The target is a minor tail protein, or possibly one domain of it. Its binding site is a helical surface where nonpolar side chains lie among charged ones.

Target sequence: MDEVFTPLDDLRTPLEITNRMQWVLHYLRKATYVINELRDDFVEKKNAYLKASKTFQISIAGQGSREDRENRAQIEHWELYEAMTVAEKALQFAREKKSDLEAELSAIQSETKLVIAEQQLAGRIGA

The starting binder, a 64-residue minibinder: MLDADELLEEYESADDEDADDPFLVFIRVVELYALFKRGESDAGEALRAFRRLDRRWRERRRRR

The binder's third and fourth helices lie across the target's Val34, Val86, Ala90 and Phe93, with Asp41, Lys97 and Asp100 nearby. All structures and outcomes here come from computation, and none has been checked by experiment. Every replacement is made in the binder, starting from the running best.

## Position 50

What does methionine in place of Phe50 do? Predicted binding is weaker. The ring on the fourth helix rests against the target's Lys89, Ala90 and Phe93. Methionine keeps the first two but loses Phe93, so aromatic packing may be missed.

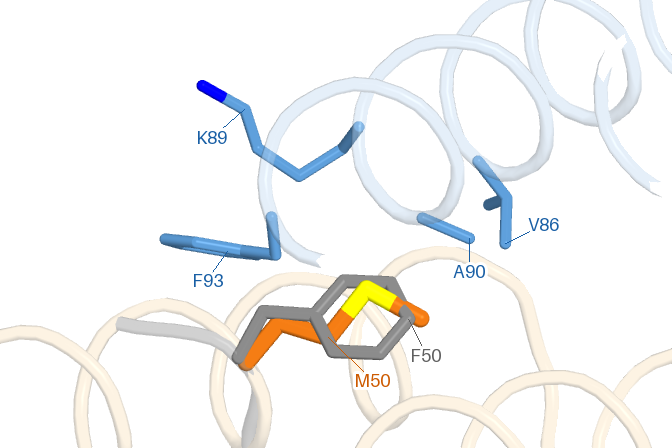
Methionine in place of Phe50 near the target's Lys89, Ala90 and Phe93, with the old side chain gray, the new one orange and target residues blue. Here and below, any dashes link polar atoms that lie close in one sampled model; the text goes by what most predictions agree on, which may be fewer bonds.

## Positions 22, 23 and 50

How about methionine in place of Pro22, glutamate in place of Phe23 and histidine in place of Phe50? Predicted binding is far weaker, and no reliable pose emerges. The original residues cover target side chains including Tyr27, Phe93 and Leu101. Making two of them polar may hurt, but the three effects cannot be separated.

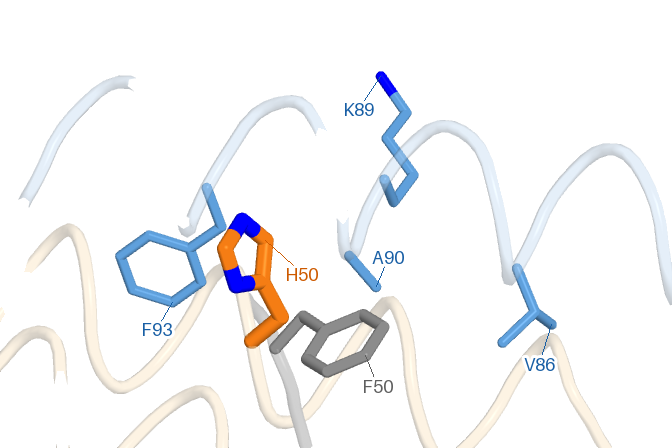
Histidine in place of Phe50, laid onto the earlier pose, near the target's Ala90 and Phe93.

## Positions 26, 28 and 29

What follows from leucine in place of Phe26, alanine in place of Arg28 and isoleucine in place of Val29? The design has weaker predicted binding. On the third helix, Leu26 loses the ring's contacts with the target's Val34 and Ile35. Ile29 keeps valine's partners, and position 28 has no lasting contact either way. Thinner packing is one possible cause.

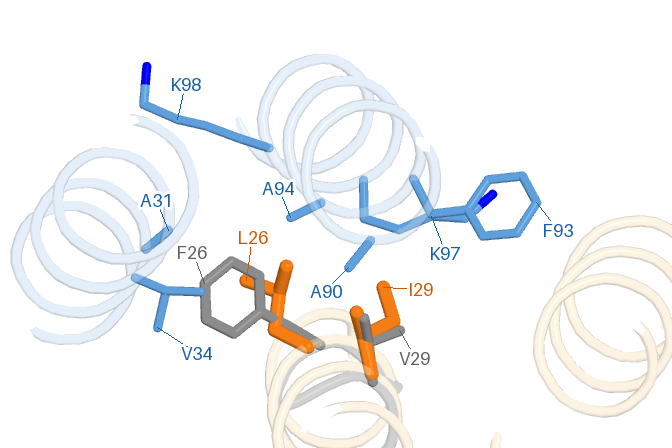
Leucine in place of Phe26 and isoleucine in place of Val29, with the target's Val34, Ala90 and Phe93.

## Positions 23, 29 and 47

Now take methionine in place of Phe23, phenylalanine in place of Val29 and valine in place of Leu47: what happens? Predicted binding weakens sharply. The binder shifts, and although Phe29 reaches the target's Leu38, Met23 loses Leu101 and Val47 loses Thr85 and Val86. Together, the new shapes seem to fit poorly.

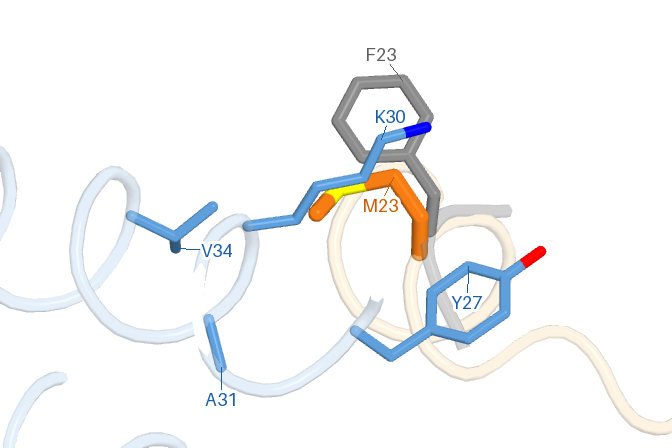
Methionine in place of Phe23 near the target's Tyr27, with the old binder laid onto the new pose.

## Position 26

What does tyrosine in place of Phe26 bring? Much weaker predicted binding. Tyrosine hydrogen-bonds to the backbone of the target's Lys98 and touches Leu101, but loses Ile35, while the binder's Val29 leaves the target's Ala90. Fitting a hydroxyl into this largely nonpolar pocket probably costs more than the bond returns.

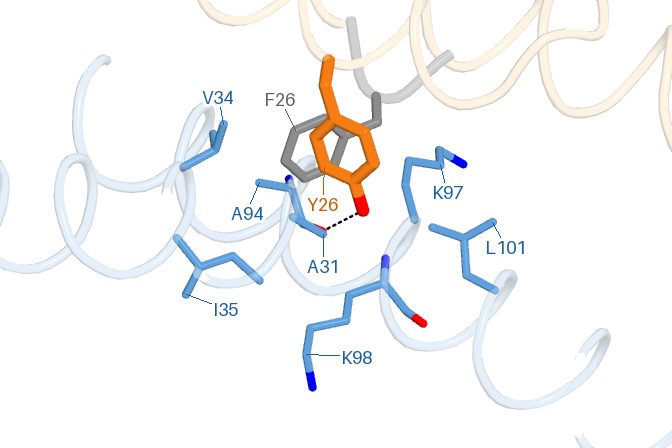
Tyrosine in place of Phe26 among the target's Ile35, Lys98 and Leu101.

## Position 57

And tyrosine in place of Trp57? Predicted binding is stronger, and this becomes the running best. Tryptophan, on the fourth helix, lies against the target's Lys97 and Asp100. Tyrosine keeps Lys97 and hydrogen-bonds to Asp100, a natural partner for a hydroxyl. The binder's Asp54 and Arg58 also gain salt bridges to the target's Lys97 and Glu96, respectively.

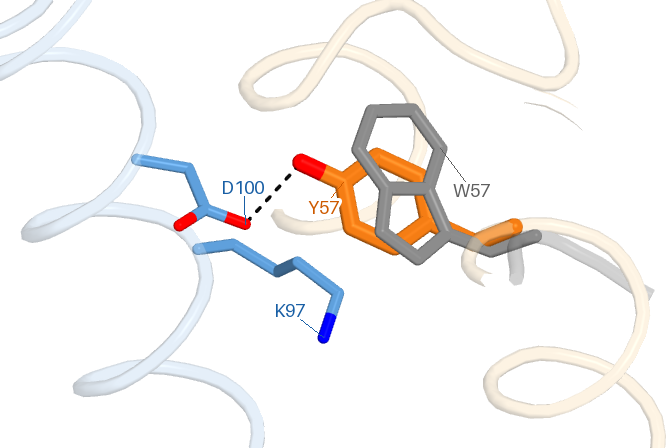
Tyrosine in place of Trp57 beside the target's Lys97 and Asp100.

## Position 57 again

What changes with phenylalanine in place of Tyr57? Binding is predicted to be weaker. The ring touches the target's Lys97 and Asp100, but the hydrogen bond goes, as does the salt bridge from the binder's Asp54. Since tyrosine outdoes both other aromatics, its hydroxyl likely matters.

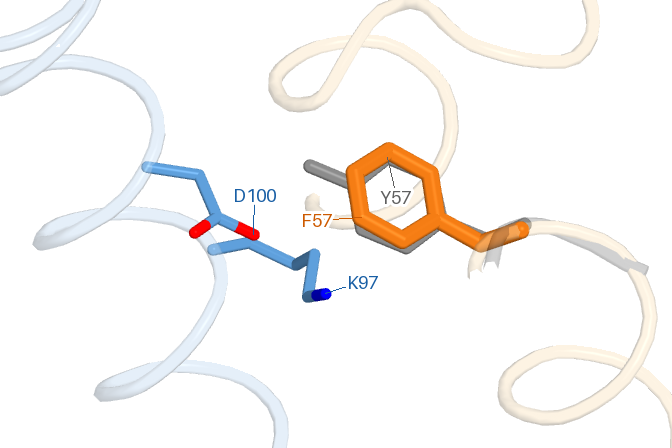
Phenylalanine in place of Tyr57 beside the target's Lys97 and Asp100.

## Position 47

How does phenylalanine in place of Leu47 fare? Predicted binding comes out weaker. Both touch the target's Thr85, Val86 and Lys89, so the ring finds no new partner. Its bulk may disturb the fourth helix, where Phe50 loses the target's Val86 and Asp54 loses its salt bridge.

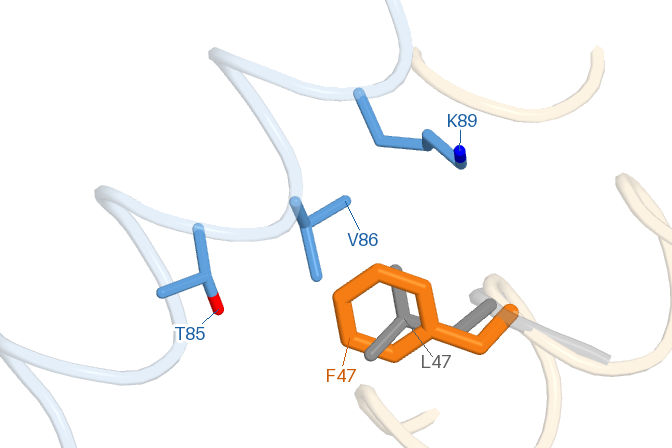
Phenylalanine in place of Leu47 against the target's Thr85, Val86 and Lys89.

## Positions 20, 26 and 50

What comes of alanine in place of Asp20, leucine in place of Phe26 and methionine in place of Phe50? Predicted binding grows stronger, and all three carry forward into the running best. Position 20 has no stable target contact before or after. Leu26 gives up the target's Ile35 but holds Val34, while Met50 gives up Val86 and Lys89 but holds Phe93.

These contacts do not explain the gain, and no single replacement can be credited. Leu26 and Met50 each appeared in a design with weaker predicted binding, so their surroundings, now including Ala20 and Tyr57, may matter.

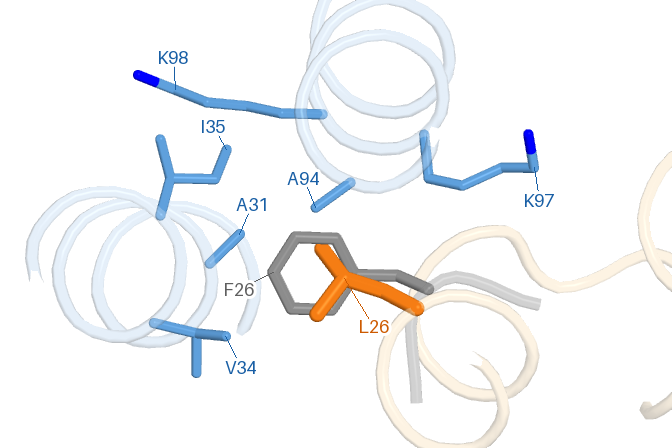
Leucine in place of Phe26 among the target's Ala31, Val34, Ile35 and Ala94.

## Position 61

What about tryptophan in place of Arg61? It gives weaker predicted binding. Both side chains, near the binder's end, touch the target's Asp100, but only arginine offers an opposite charge, which may be the difference.

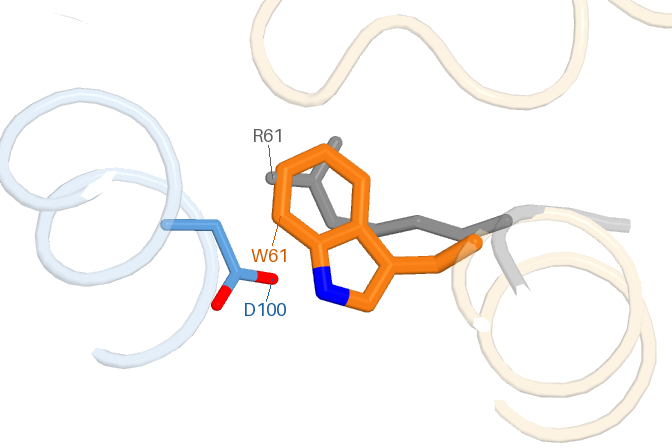
Tryptophan in place of Arg61 beside the target's Asp100.

## Position 36

What is the effect of valine in place of Phe36? Predicted binding becomes far weaker. The ring on the third helix spans the target's Ala83 and Val86, whereas valine reaches only Val86. It probably leaves a gap, and its branched shape also suits helices less well.

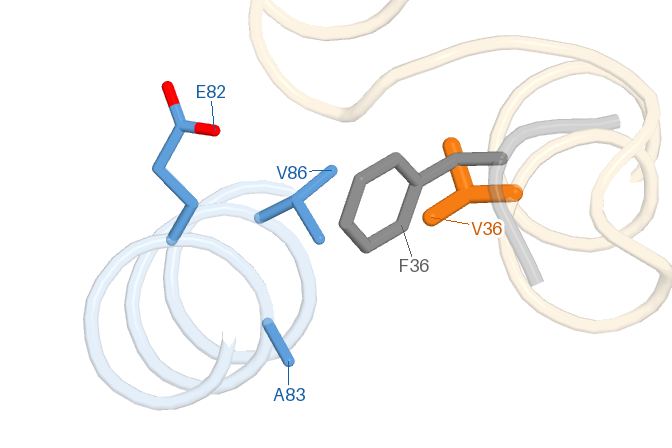
Valine in place of Phe36 near the target's Ala83 and Val86.

## Position 37

Where does arginine in place of Lys37 lead? Predicted binding is about the same, and the lysine stays. Lysine only grazes the target's Asp41. Arginine forms a salt bridge with it but also approaches the target's positive Lys45, so attraction and repulsion may cancel.

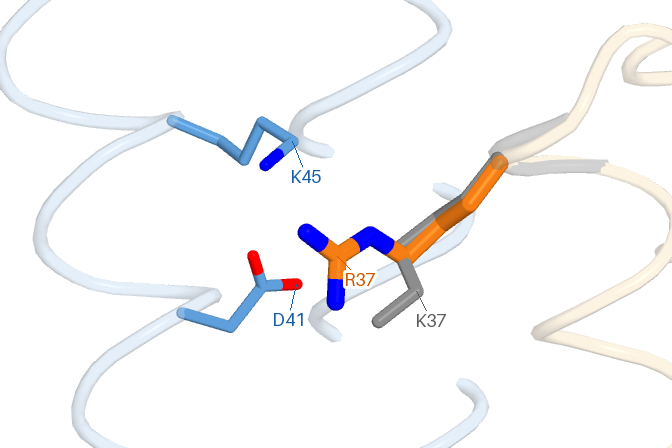
Arginine in place of Lys37 near the target's Asp41 and Lys45.

## Positions 23, 30 and 36

What happens with valine in place of Phe23, tyrosine in place of Val30 and tryptophan in place of Phe36? Predicted binding is much weaker. Val23 trades the target's Lys30 for Trp23 and Leu101, Tyr30 hydrogen-bonds to Glu37, and Trp36 adds Lys45. Meanwhile the binder's Leu26 loses the target's Lys97. With so much added contact, the cause is unclear.

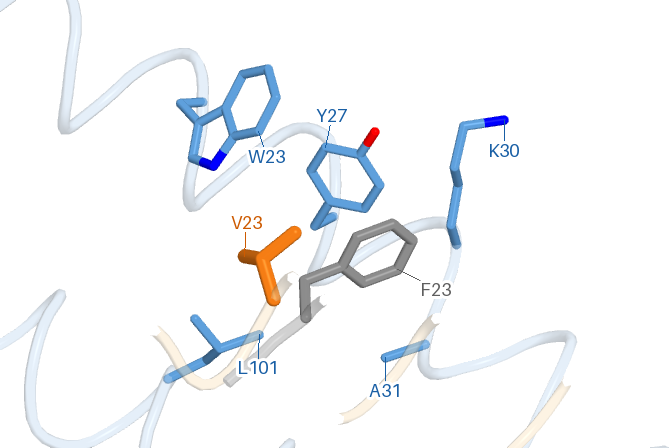
Valine in place of Phe23 near the target's Trp23, Tyr27 and Leu101.

## Position 51

How does isoleucine in place of Arg51 compare? Predicted binding hardly moves, so arginine remains. Isoleucine removes a positive charge near the target's Lys89 and touches Phe93. Both changes look helpful, and the contacts leave the lack of gain unexplained.

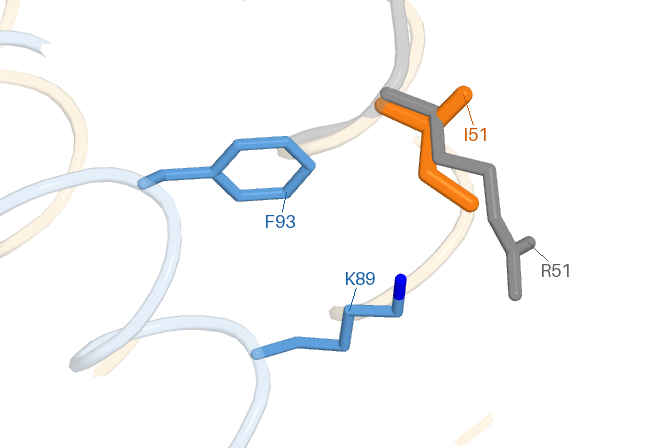
Isoleucine in place of Arg51 near the target's Lys89 and Phe93.

## Positions 23, 50 and 61

What results from histidine in place of Phe23, phenylalanine in place of Met50 and tyrosine in place of Arg61? The trio makes predicted binding weaker. Phe50 regains the target's Val86 and Lys89, but His23 loses Lys30, and Tyr61 meets Asp100 without a positive charge. Any of the three could be responsible.

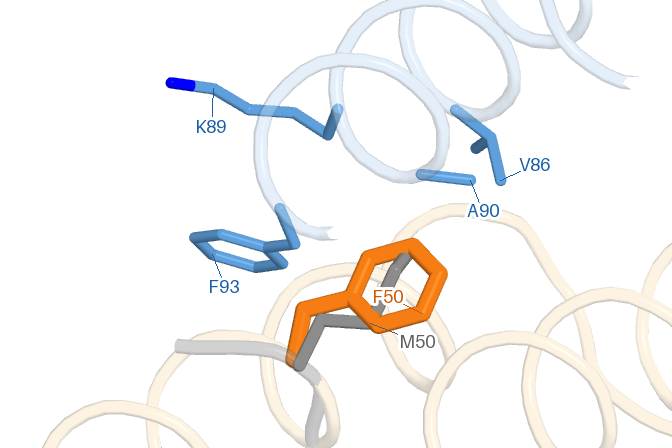
Phenylalanine in place of Met50 against the target's Val86, Lys89, Ala90 and Phe93.

## Position 26 again

What does proline in place of Leu26 do? Predicted binding is far weaker, with no dependable pose. Leucine sits among the target's Ala31, Val34, Ala94 and Lys97. Proline has less reach and lacks the backbone hydrogen a helix uses, so it probably distorts the third helix.

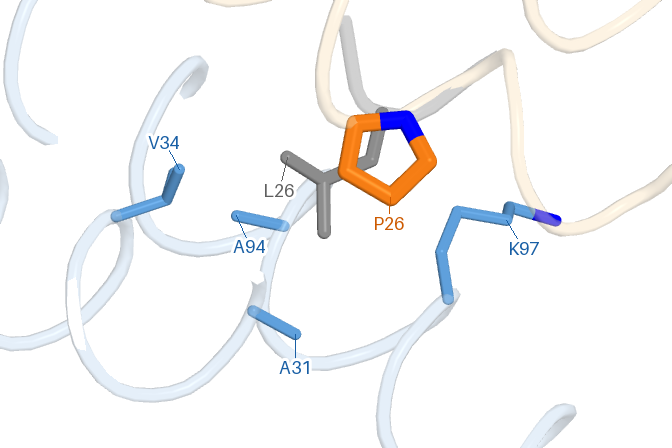
Proline in place of Leu26, with the target's Ala31, Val34, Ala94 and Lys97.

## Positions 23, 29 and 61

How about aspartate in place of Phe23, isoleucine in place of Val29 and glutamate in place of Arg61? Much weaker binding is predicted. Asp23 loses the target's Lys30, and Glu61 leaves Asp100, plausibly repelled. Ile29 keeps valine's contacts, but the binder's Tyr33 loses its hydrogen bond to the target's Asp41. The blame cannot be assigned to one replacement.

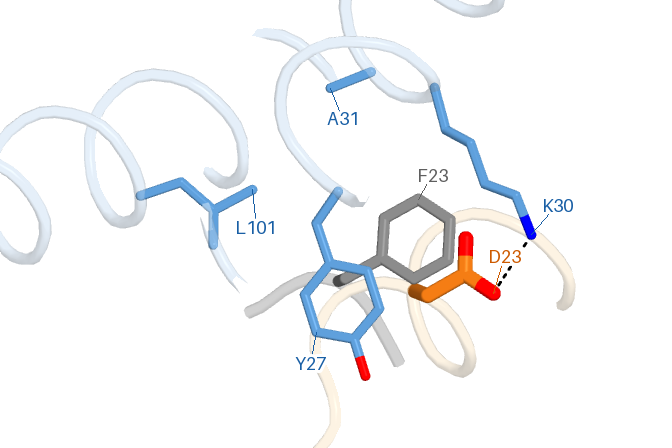
Aspartate in place of Phe23 near the target's Tyr27 and Lys30.

## Position 23

And tryptophan in place of Phe23? Predicted binding is essentially unchanged, and phenylalanine stays. Tryptophan keeps the target's Tyr27 and Lys30 and adds Ala31, suggesting room for a larger ring but little reward.

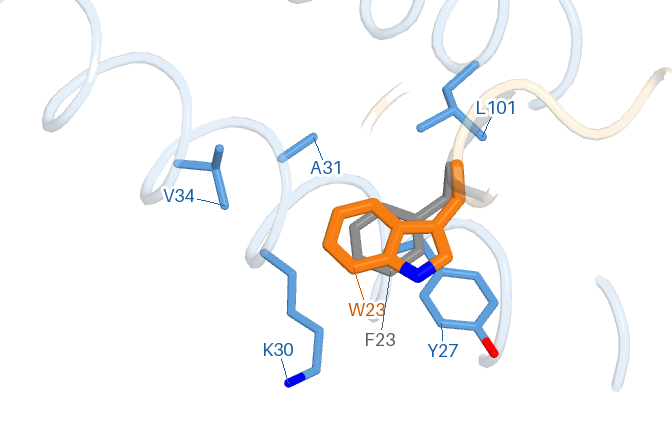
Tryptophan in place of Phe23 against the target's Tyr27, Lys30 and Ala31.

## What the predictions favor

The best design overall carries Ala20, Leu26, Met50 and Tyr57. Its predicted binding is far stronger than the starting binder's, and its interface is modelled with confidence.

Final sequence: MLDADELLEEYESADDEDAADPFLVLIRVVELYALFKRGESDAGEALRAMRRLDRRYRERRRRR

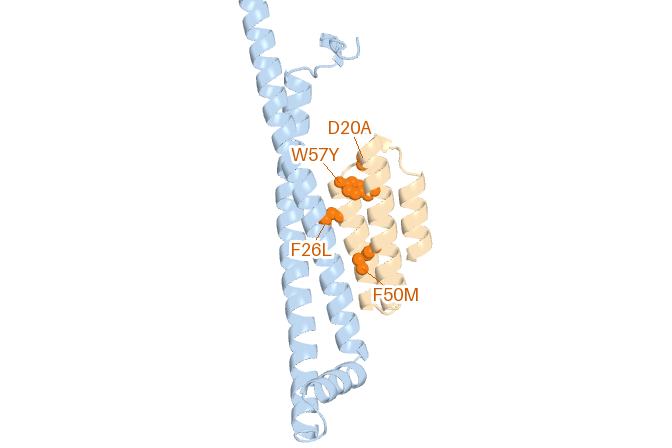
The whole final complex, with the target pale blue, the binder pale orange and side chains that differ from the start as orange spheres.

The predictions favor a nonpolar core on the binder: an aromatic ring at 23 against the target's Tyr27, leucine or phenylalanine at 26 by Val34 and Ala94, phenylalanine at 36 over Ala83 and Val86, and leucine at 47. Methionine or phenylalanine at 50 covers the target's Phe93, the choice apparently depending on other residues. The binder's Val29 and Tyr33 also sit in this core, though Val29 is never changed alone and Tyr33 is never changed.

Near the target's Asp100, they favor a hydrogen-bonding tyrosine at 57 and a positive arginine at 61. They disfavor tyrosine or proline at 26, shrinking 36 to valine and enlarging 47 to phenylalanine, while added contacts at 23, 37 or 51 bring no clear gain.